Interviewer: The target is a bacterial DUF4160 domain-containing protein: MTHPQPGLEEDDLFLMANLSPARTGLPFVVWISPRGNAQHDIRVKVSRGPAAHNFVTVALRPLRVIGGELSAQDLELLRRWVELNWDVLRGYWDGSIQYTEDAIAQLRSIA

The starting minibinder is: MTPAERIQEIKENQKMNKAFVIEVMVRRGETDAEKVLDRVFAANKRMYGRLDQEVIDHAIEVFNRLTQ

The predicted pose of the binder on its target:
């Protein structure tokens, strides 16, 4: 079952982890999560500041914005970061990387 | 980045993450501390395998500020 709406499921809300621009090299905050109870494929969220009131939801397979707005330039930067880190992002989503700290330790910056 | 700077960065990310979740829950009308904070703490243990006192203290501070 697929959830095309841009909102957050309650379980996804509690399991999201934020990645600062300093860690990723991106000009925005990226939020990652494990699958949890999600019926959809891997997604990330993007926000412009530490308070994540206006998430942009981005599906990663294939890479596309499915909720909110992200410029073509910013989407291309996200694409580069996702390609660089795909094995880690997939592992965290799929549960082969169990702890958030371990996933963060393996993620690389595009900077 | 030194190991100590990395550890502090992870704590700050946890604090920011939990502040976000608390704000969303309170904005949805949930003002029961047990329902919000216990879930936040359980999620943090699941995500990080631990729950640091600094993260606990900050989450309580945020919840109290938002519900006054």
């Amino acid at each position: 079952m697929t959830h095309p709406q841009p909102g957050l499921e309650e379980d996804d809300l509690f399991l999201m982890a934020n990645l600062s621009p300093a860690r990723t090299g991106l000009p925005f905050v990226v939020w990652i999560s494990p699958r949890g109870n999600a019926q959809h494929d891997i997604r990330v969220k993007v926000s412009r500041g530490p308070a994540a009131h206006n998430f942009v939801t981005v599906a990663l397979r294939p890479l596309r914005v499915i909720g909110g707005e992200l410029s073509a330039q910013d989407l291309e930067l996200l694409r580069r970061w996702v390609e660089l880190n795909w094995d880690v992002l997939r592992g965290y989503w799929d549960g082969s990387i169990q702890y958030t700290e371990d996933a963060i330790a393996q993620l690389r910056s595009i900077a | 980045m030194t190991p100590a700077e990395r550890i502090q960065e992870i704590k700050e990310n946890q604090k920011m993450n939990k502040a976000f979740v608390i704000e969303v829950m309170v904005r949805r009308g949930e003002t029961d501390a047990e329902k919000v904070l216990d879930r936040v703490f359980a999620a943090n243990k699941r995500m990080y395998g631990r729950l640091d006192q600094e993260v606990i203290d900050h989450a309580i501070e945020v919840f109290n500020r938002l519900t006054q």

Every structure and outcome here comes from computation, not measurement.

The first mutant has Asn13→Asp and Glu23→Val in the binder's first helix. Asn13 hydrogen-bonds to the backbone of target Asn18, while Glu23 has no stable partner. What happens?

Designer: It is a large predicted gain and becomes the incumbent, the design to build on. Asp13 forms a salt bridge with target Arg23, replacing the one from binder Glu9, while Val23 only grazes target Ala51. A well-placed negative charge seems the likelier cause, though neither mutation is tested alone.

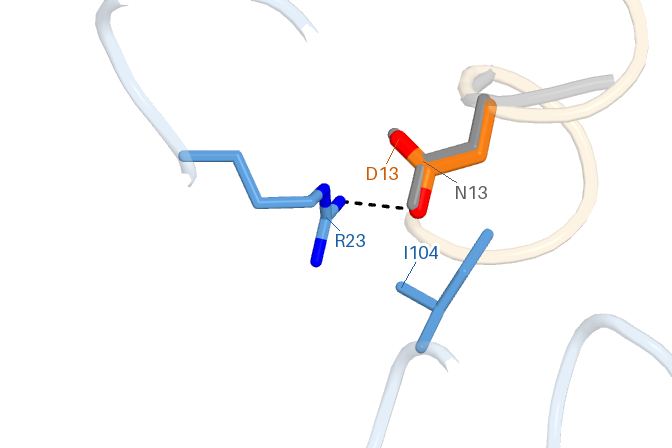
Asn13→Asp near target Arg23 and Ile104, with the old side chain overlaid in gray, the new one orange and target residues blue. The close-ups each come from a single predicted structure, whose polar contacts are dashed; some don't hold up in repeat predictions, and the text doesn't count them.

Interviewer: Binder Ile10, in the first helix, touches target Glu101, and Tyr48, in the second, touches target Thr100 and Glu101. What about Ile10→Leu with Tyr48→Thr?

Designer: Predicted binding is greatly reduced. Both still reach Glu101, but Thr48 misses Thr100, and binder Met47 loses a hydrogen bond to that residue. Threonine may be too short to replace the ring.

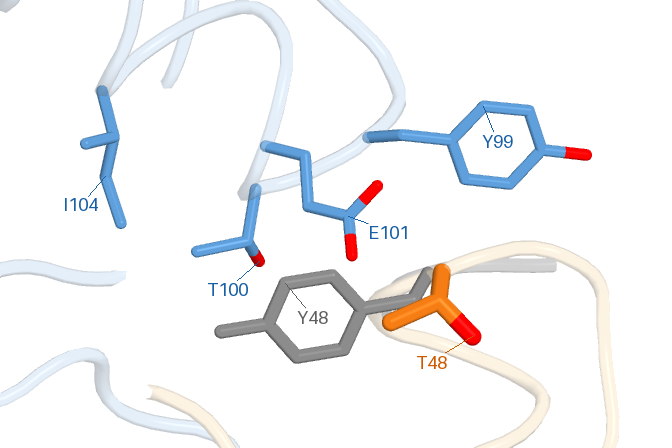
Tyr48→Thr beside target Tyr99, Thr100 and Glu101.

Interviewer: Next come Phe20→Tyr and Asn44→Leu, one in each helix. Phe20 lies against target Asn18, Trp31, Gly49 and Pro50; Asn44 makes no lasting contact.

Designer: The pair is predicted to be helpful and is kept. Tyr20 retains those neighbors, adds target Val29, and hydrogen-bonds to target Ser47 and the Gly49 backbone. Its hydroxyl plausibly contributes, although Leu44, still without a partner, could act indirectly.

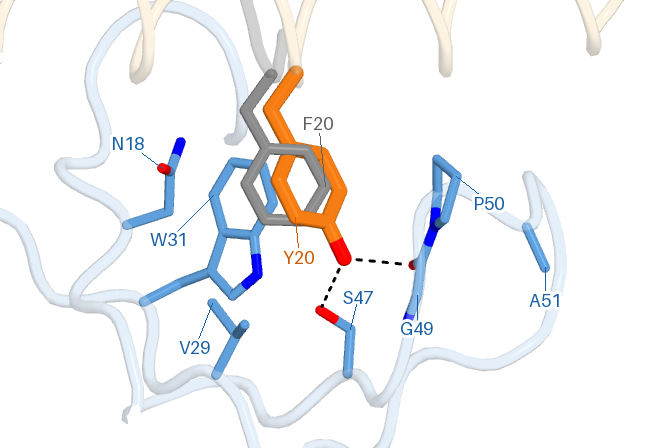
Phe20→Tyr among target Val29, Trp31, Ser47 and Gly49.

Interviewer: Then Tyr20→Ala replaces that ring, and Val23→Glu restores glutamate where valine now touches target Pro50. How does that compare?

Designer: It is superior by the score and becomes the incumbent. Ala20 meets target Pro50 and Ala51, and Glu23 also meets Ala51. Binder Asn17 gains a hydrogen bond to the target's Met16 backbone, and binder Val24 reaches target Leu13. Perhaps the helix settles differently, outweighing tyrosine's lost bonds.

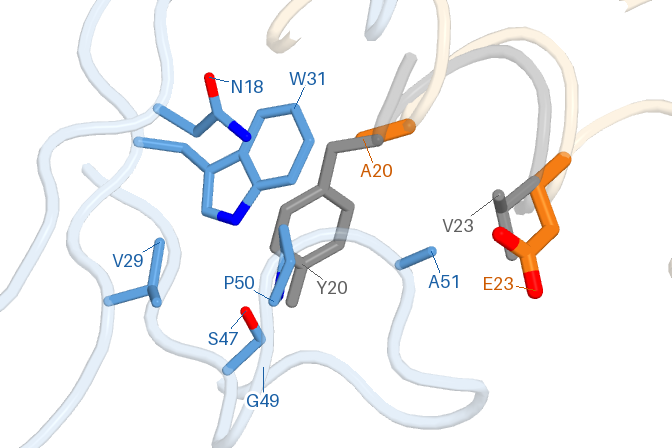
Tyr20→Ala and Val23→Glu near target Trp31, Pro50 and Ala51.

Interviewer: In the second helix, Ala43 touches target Phe14 and Leu15, and Arg46 also touches Leu15. What do Ala43→Phe and Arg46→Leu do?

Designer: They bring a large predicted loss. Phe43 gains no new partner, Leu46 only brushes target Leu15 and Tyr99, and the first helix sheds contacts. Bulk at position 43 may wedge the binder away.

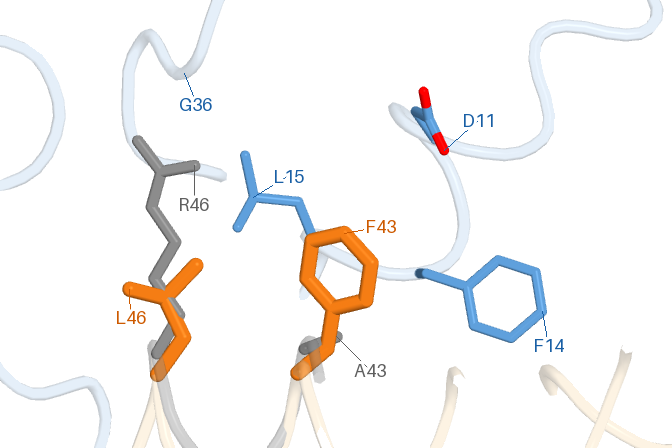
Ala43→Phe and Arg46→Leu beside target Phe14 and Leu15.

Interviewer: And Glu23→Ile with Met25→Ile? These first-helix residues rest on target Ala51 and Phe14, respectively.

Designer: That mutant is far inferior by the score. It cannot be placed reliably on the target, so there are no contacts to explain why.

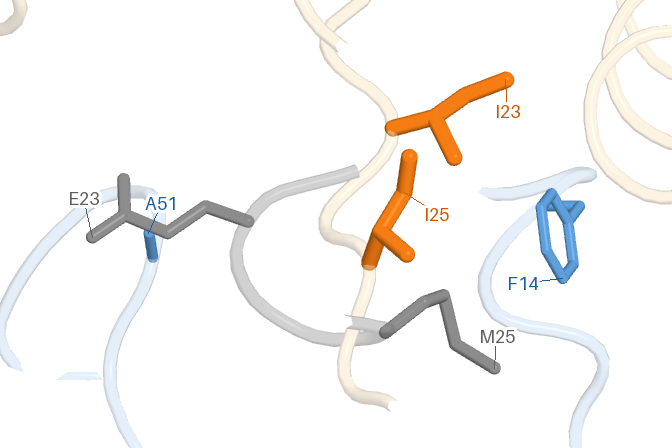
Glu23→Ile and Met25→Ile overlaid on the earlier pose, near target Phe14 and Ala51.

Interviewer: Val21→Leu and Val40→Leu lengthen a side chain in each helix. Both valines touch target Phe14, and Val21 also meets target Trp31.

Designer: They are expected to reduce affinity sharply. Both leucines keep Phe14, but Leu21 trades Trp31 for target Leu13, and binder Val24 loses target Leu13 and Phe55. The fit here seems too snug for the extra length.

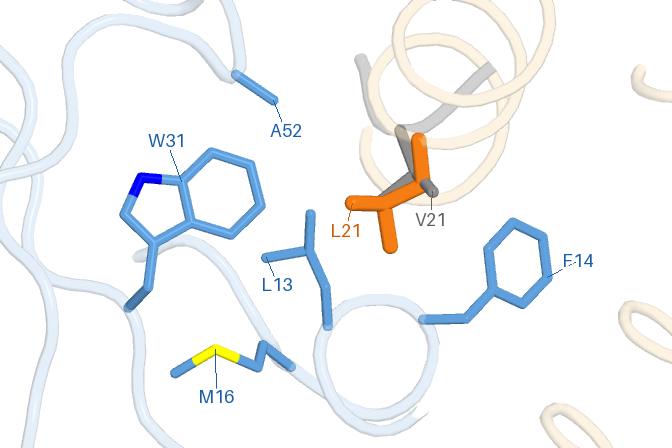
Val21→Leu among target Leu13, Phe14 and Trp31.

Interviewer: What about Ala43→Val and Tyr48→Leu in the second helix? The alanine sits against target Phe14 and Leu15, the tyrosine against target Thr100 and Glu101.

Designer: The predicted loss is large. No dependable model of the complex emerges, so crowding at 43 and the missing ring at 48 are only guesses.

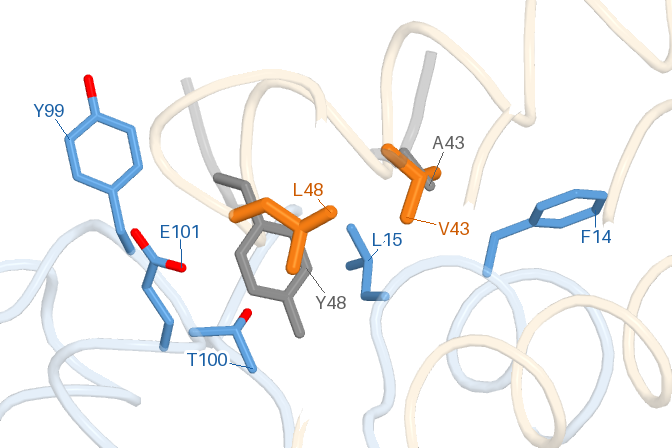
Tyr48→Leu and Ala43→Val with target Phe14, Leu15, Thr100 and Glu101.

Interviewer: Second-helix Met47 touches target Leu15, Ala17 and Thr100, and its backbone hydrogen-bonds to Thr100. Arg50, in the following loop, pairs with target Glu101. How do Met47→Leu and Arg50→Leu fare?

Designer: They are predicted to be very harmful. Leu47 keeps Leu15 and a backbone bond to Thr100 but swaps Ala17 for target Pro34, while Leu50 finds no partner. Both the salt bridge and methionine's flexible reach may matter.

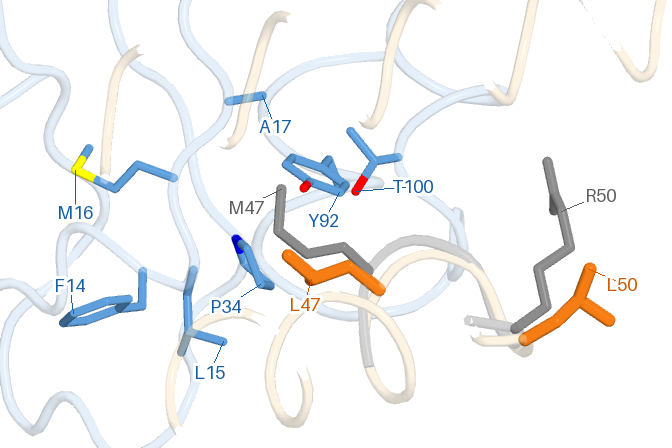
Met47→Leu and Arg50→Leu near target Leu15, Ala17, Pro34 and Thr100.

Interviewer: Next are Asn17→Arg and Arg27→Tyr in the first helix. Asn17 hydrogen-bonds to target Asn18 and the Met16 backbone; Arg27 bonds to the target's Ala51 backbone and touches His53.

Designer: Predicted binding is much reduced. Arg17 bonds to the Asn18 backbone but brings positive charge near target Arg23. Tyr27 keeps only His53. Repulsion and lost hydrogen bonds are plausible causes.

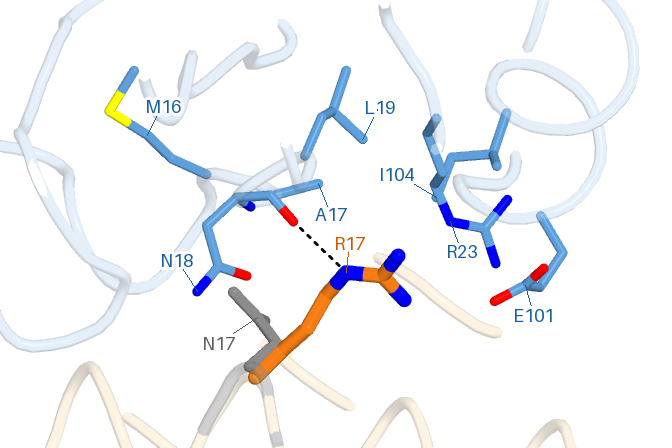
Asn17→Arg near target Met16, Asn18 and Arg23.

Interviewer: Second-helix Arg39 pairs with target Asp12 and leans on Phe14, while the binder's loop Arg50 pairs with target Glu101. What follows from Arg39→Leu and Arg50→Met?

Designer: A large predicted loss. Leu39 still touches Phe14, but Met50 has no stable contact and both salt bridges vanish. These acidic target residues apparently favor positive partners.

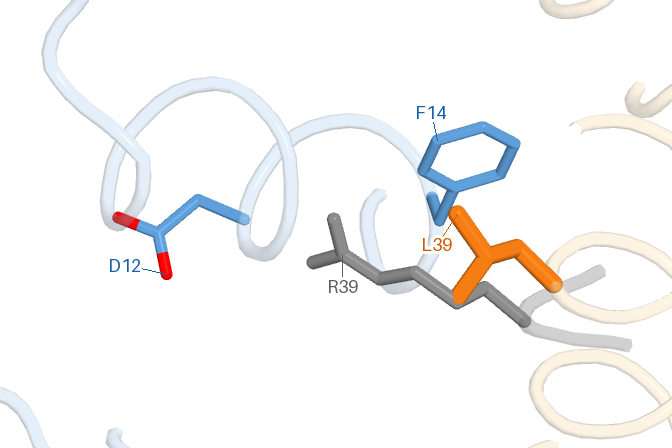
Arg39→Leu beside target Asp12 and Phe14.

Interviewer: Ala20→Tyr and Met47→Phe put a ring in each helix. Ala20 touches target Pro50 and Ala51; Met47 touches target Leu15, Ala17 and Thr100.

Designer: This mutant is far inferior by the score, with no trustworthy placement. Tyrosine at 20 is tolerated in an earlier incumbent, so suspicion falls on Phe47, without proof.

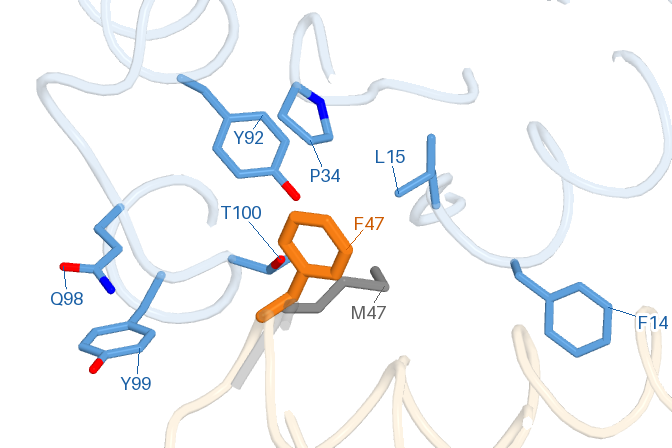
Met47→Phe among target Leu15, Pro34 and Thr100.

Interviewer: Suppose the same Met47→Phe comes with Asp13→Glu, lengthening the first-helix partner of target Arg23?

Designer: That is expected to reduce affinity greatly. Glu13 preserves the salt bridge, while Phe47, like leucine, trades target Ala17 for Pro34 and loses part of its hold on Thr100. The recurring pattern suggests that this site suits a slender, unbranched chain.

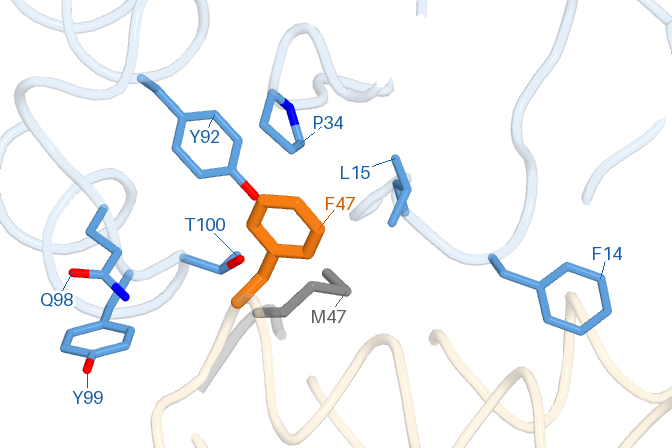
Met47→Phe with target Leu15, Pro34, Tyr92 and Thr100.

Interviewer: First-helix Val24 contacts target Leu13, Ala51 and Phe55, and second-helix Ala43 contacts target Phe14 and Leu15. What of Val24→Met with Ala43→Ile?

Designer: The pair is predicted to be strongly harmful. Met24 retains only Leu13, and Ile43 only Phe14. Each enlargement at 43 has accompanied a loss, which suggests limited room, though always alongside another mutation.

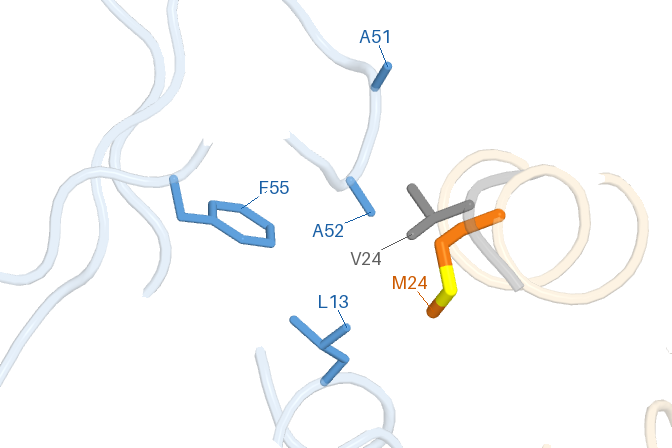
Val24→Met near target Leu13, Ala51 and Phe55.

Interviewer: How about Lys18→Trp and Arg46→Tyr? First-helix Lys18 hydrogen-bonds to the target's Phe14 backbone, and second-helix Arg46 lies along target Leu15.

Designer: It is a large predicted loss. Trp18 keeps the bond and presses against Phe14, and Tyr46 adds target Pro34. However, binder Val21 and Val24 lose target Trp31 and Phe55, respectively, so the rings may make their contacts by displacing others.

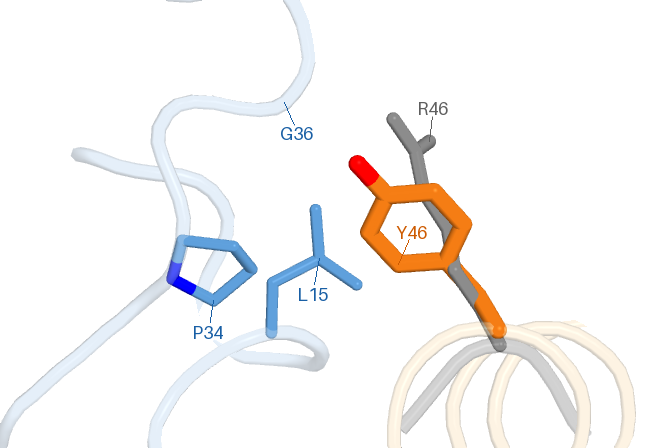
Arg46→Tyr beside target Leu15, Pro34 and Gly36.

Interviewer: Ala20→Lys and Val24→Arg add positive charges to the first helix. Ala20 meets target Pro50 and Ala51, and Val24 meets target Leu13, Ala51 and Phe55.

Designer: Predicted binding is sharply reduced. Lys20 keeps only Pro50. Arg24 keeps Leu13, reaches target His53 and bonds to the Ala52 backbone, but leaves Ala51 and Phe55. This largely nonpolar patch probably accommodates long, charged chains poorly.

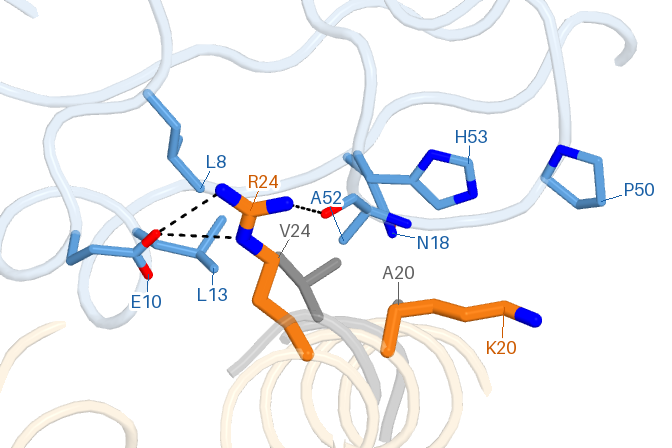
Val24→Arg and Ala20→Lys near target Leu13, Pro50, Ala52 and His53.

Interviewer: And Val24→Tyr on that same patch, with Met25→Tyr next door, where methionine touches target Phe14?

Designer: The pair is predicted to be harmless, with no clear gain, so the incumbent stays. Tyr24 touches target Leu13 and Ala52, and Tyr25 touches Leu13 and Phe14. Aromatic packing may offset the lost contacts, so bulk can be tolerated here.

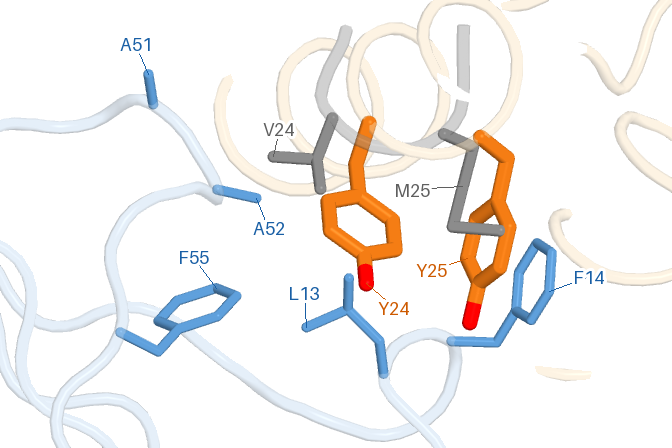
Val24→Tyr and Met25→Tyr beside target Leu13, Phe14 and Ala52.

Interviewer: Lys15→Glu and Lys18→Glu reverse two first-helix charges. Lys15 has no regular partner, while Lys18 bonds to the target's Phe14 backbone.

Designer: They are expected to reduce affinity substantially, and the bound arrangement is uncertain. Glutamate cannot donate lysine's hydrogen bond and might repel acidic target residues, but no modelled contacts confirm this.

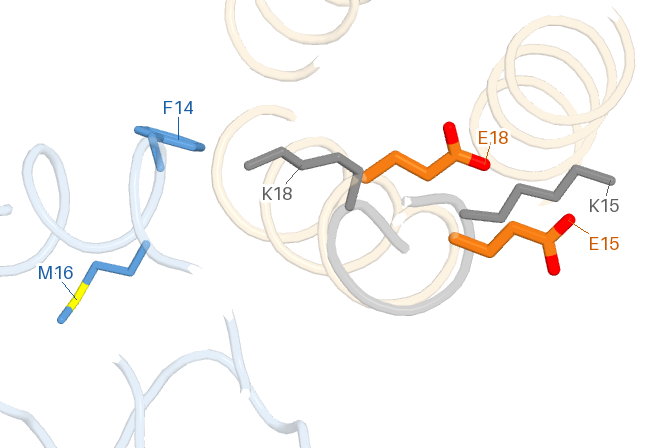
Lys18→Glu and Lys15→Glu with target Phe14 and Met16.

Interviewer: What about Arg39→Tyr and Arg46→Phe in the second helix? Arg39 engages target Asp12 and Phe14, and Arg46 touches target Leu15.

Designer: The mutant is far inferior by the score. Tyr39 keeps Phe14 without the Asp12 salt bridge, and Phe46 adds target Pro34. Binder Val21 and Val40 also lose target Trp31 and Phe14, respectively. The rings seemingly cannot repay the lost charge pairing and packing.

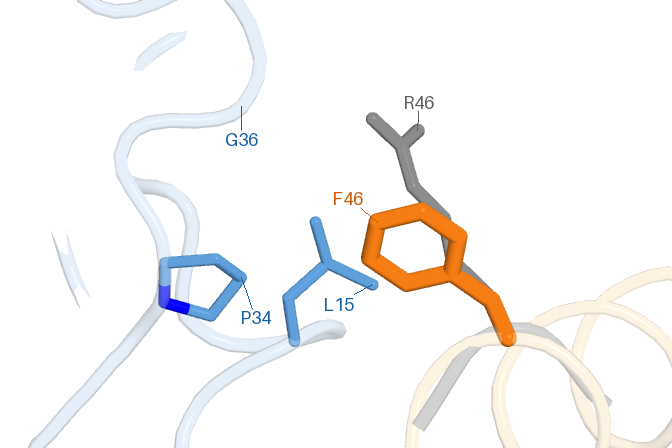
Arg46→Phe near target Leu15, Pro34 and Gly36.

Interviewer: Which design is best overall?

Designer: The fourth mutant, a large predicted gain over the start, with a confidently modelled interface. Its net mutations are Asn13→Asp, Phe20→Ala and Asn44→Leu: MTPAERIQEIKEDQKMNKAAVIEVMVRRGETDAEKVLDRVFAALKRMYGRLDQEVIDHAIEVFNRLTQ

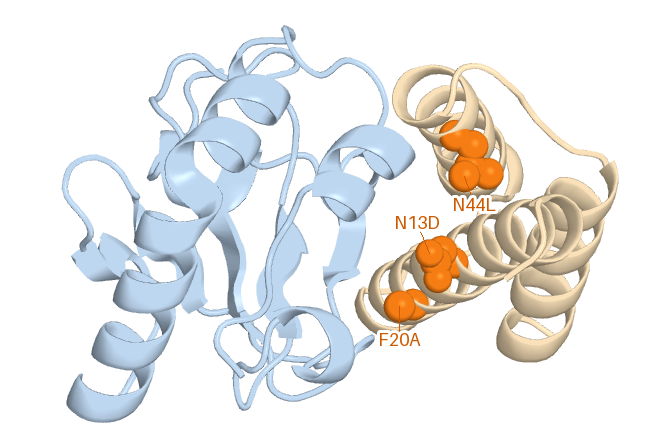
The final complex, with the target pale blue, the binder pale orange and side chains that differ from the start as orange spheres.

Interviewer: So what does this target want from a binder?

Designer: The predictions favor closely fitted nonpolar side chains around target Leu13, Phe14 and Leu15: binder Val21, Val24, Met25, Val40 and a small Ala43. Near target Thr100, they favor the binder's flexible Met47 and aromatic Tyr48. Binder position 20 can hold a ring, but does best as alanine alongside Glu23.

Around that core, they favor complementary charges: binder Asp13 with target Arg23, binder Arg39 with target Asp12, and binder Arg50 with target Glu101. Binder Asn17, Lys18 and Arg27 supply hydrogen bonds to the target's backbone.

Because the mutations come in pairs, individual preferences remain inferences. Still, the predictions argue against removing those salt bridges, replacing Met47 or Arg46, enlarging binder positions 21, 40 or 43, adding positive charge at 17, 20 or 24, and making 15 and 18 acidic. Tyrosines at 24 and 25 are tolerated, but added bulk often costs contacts elsewhere along the helices.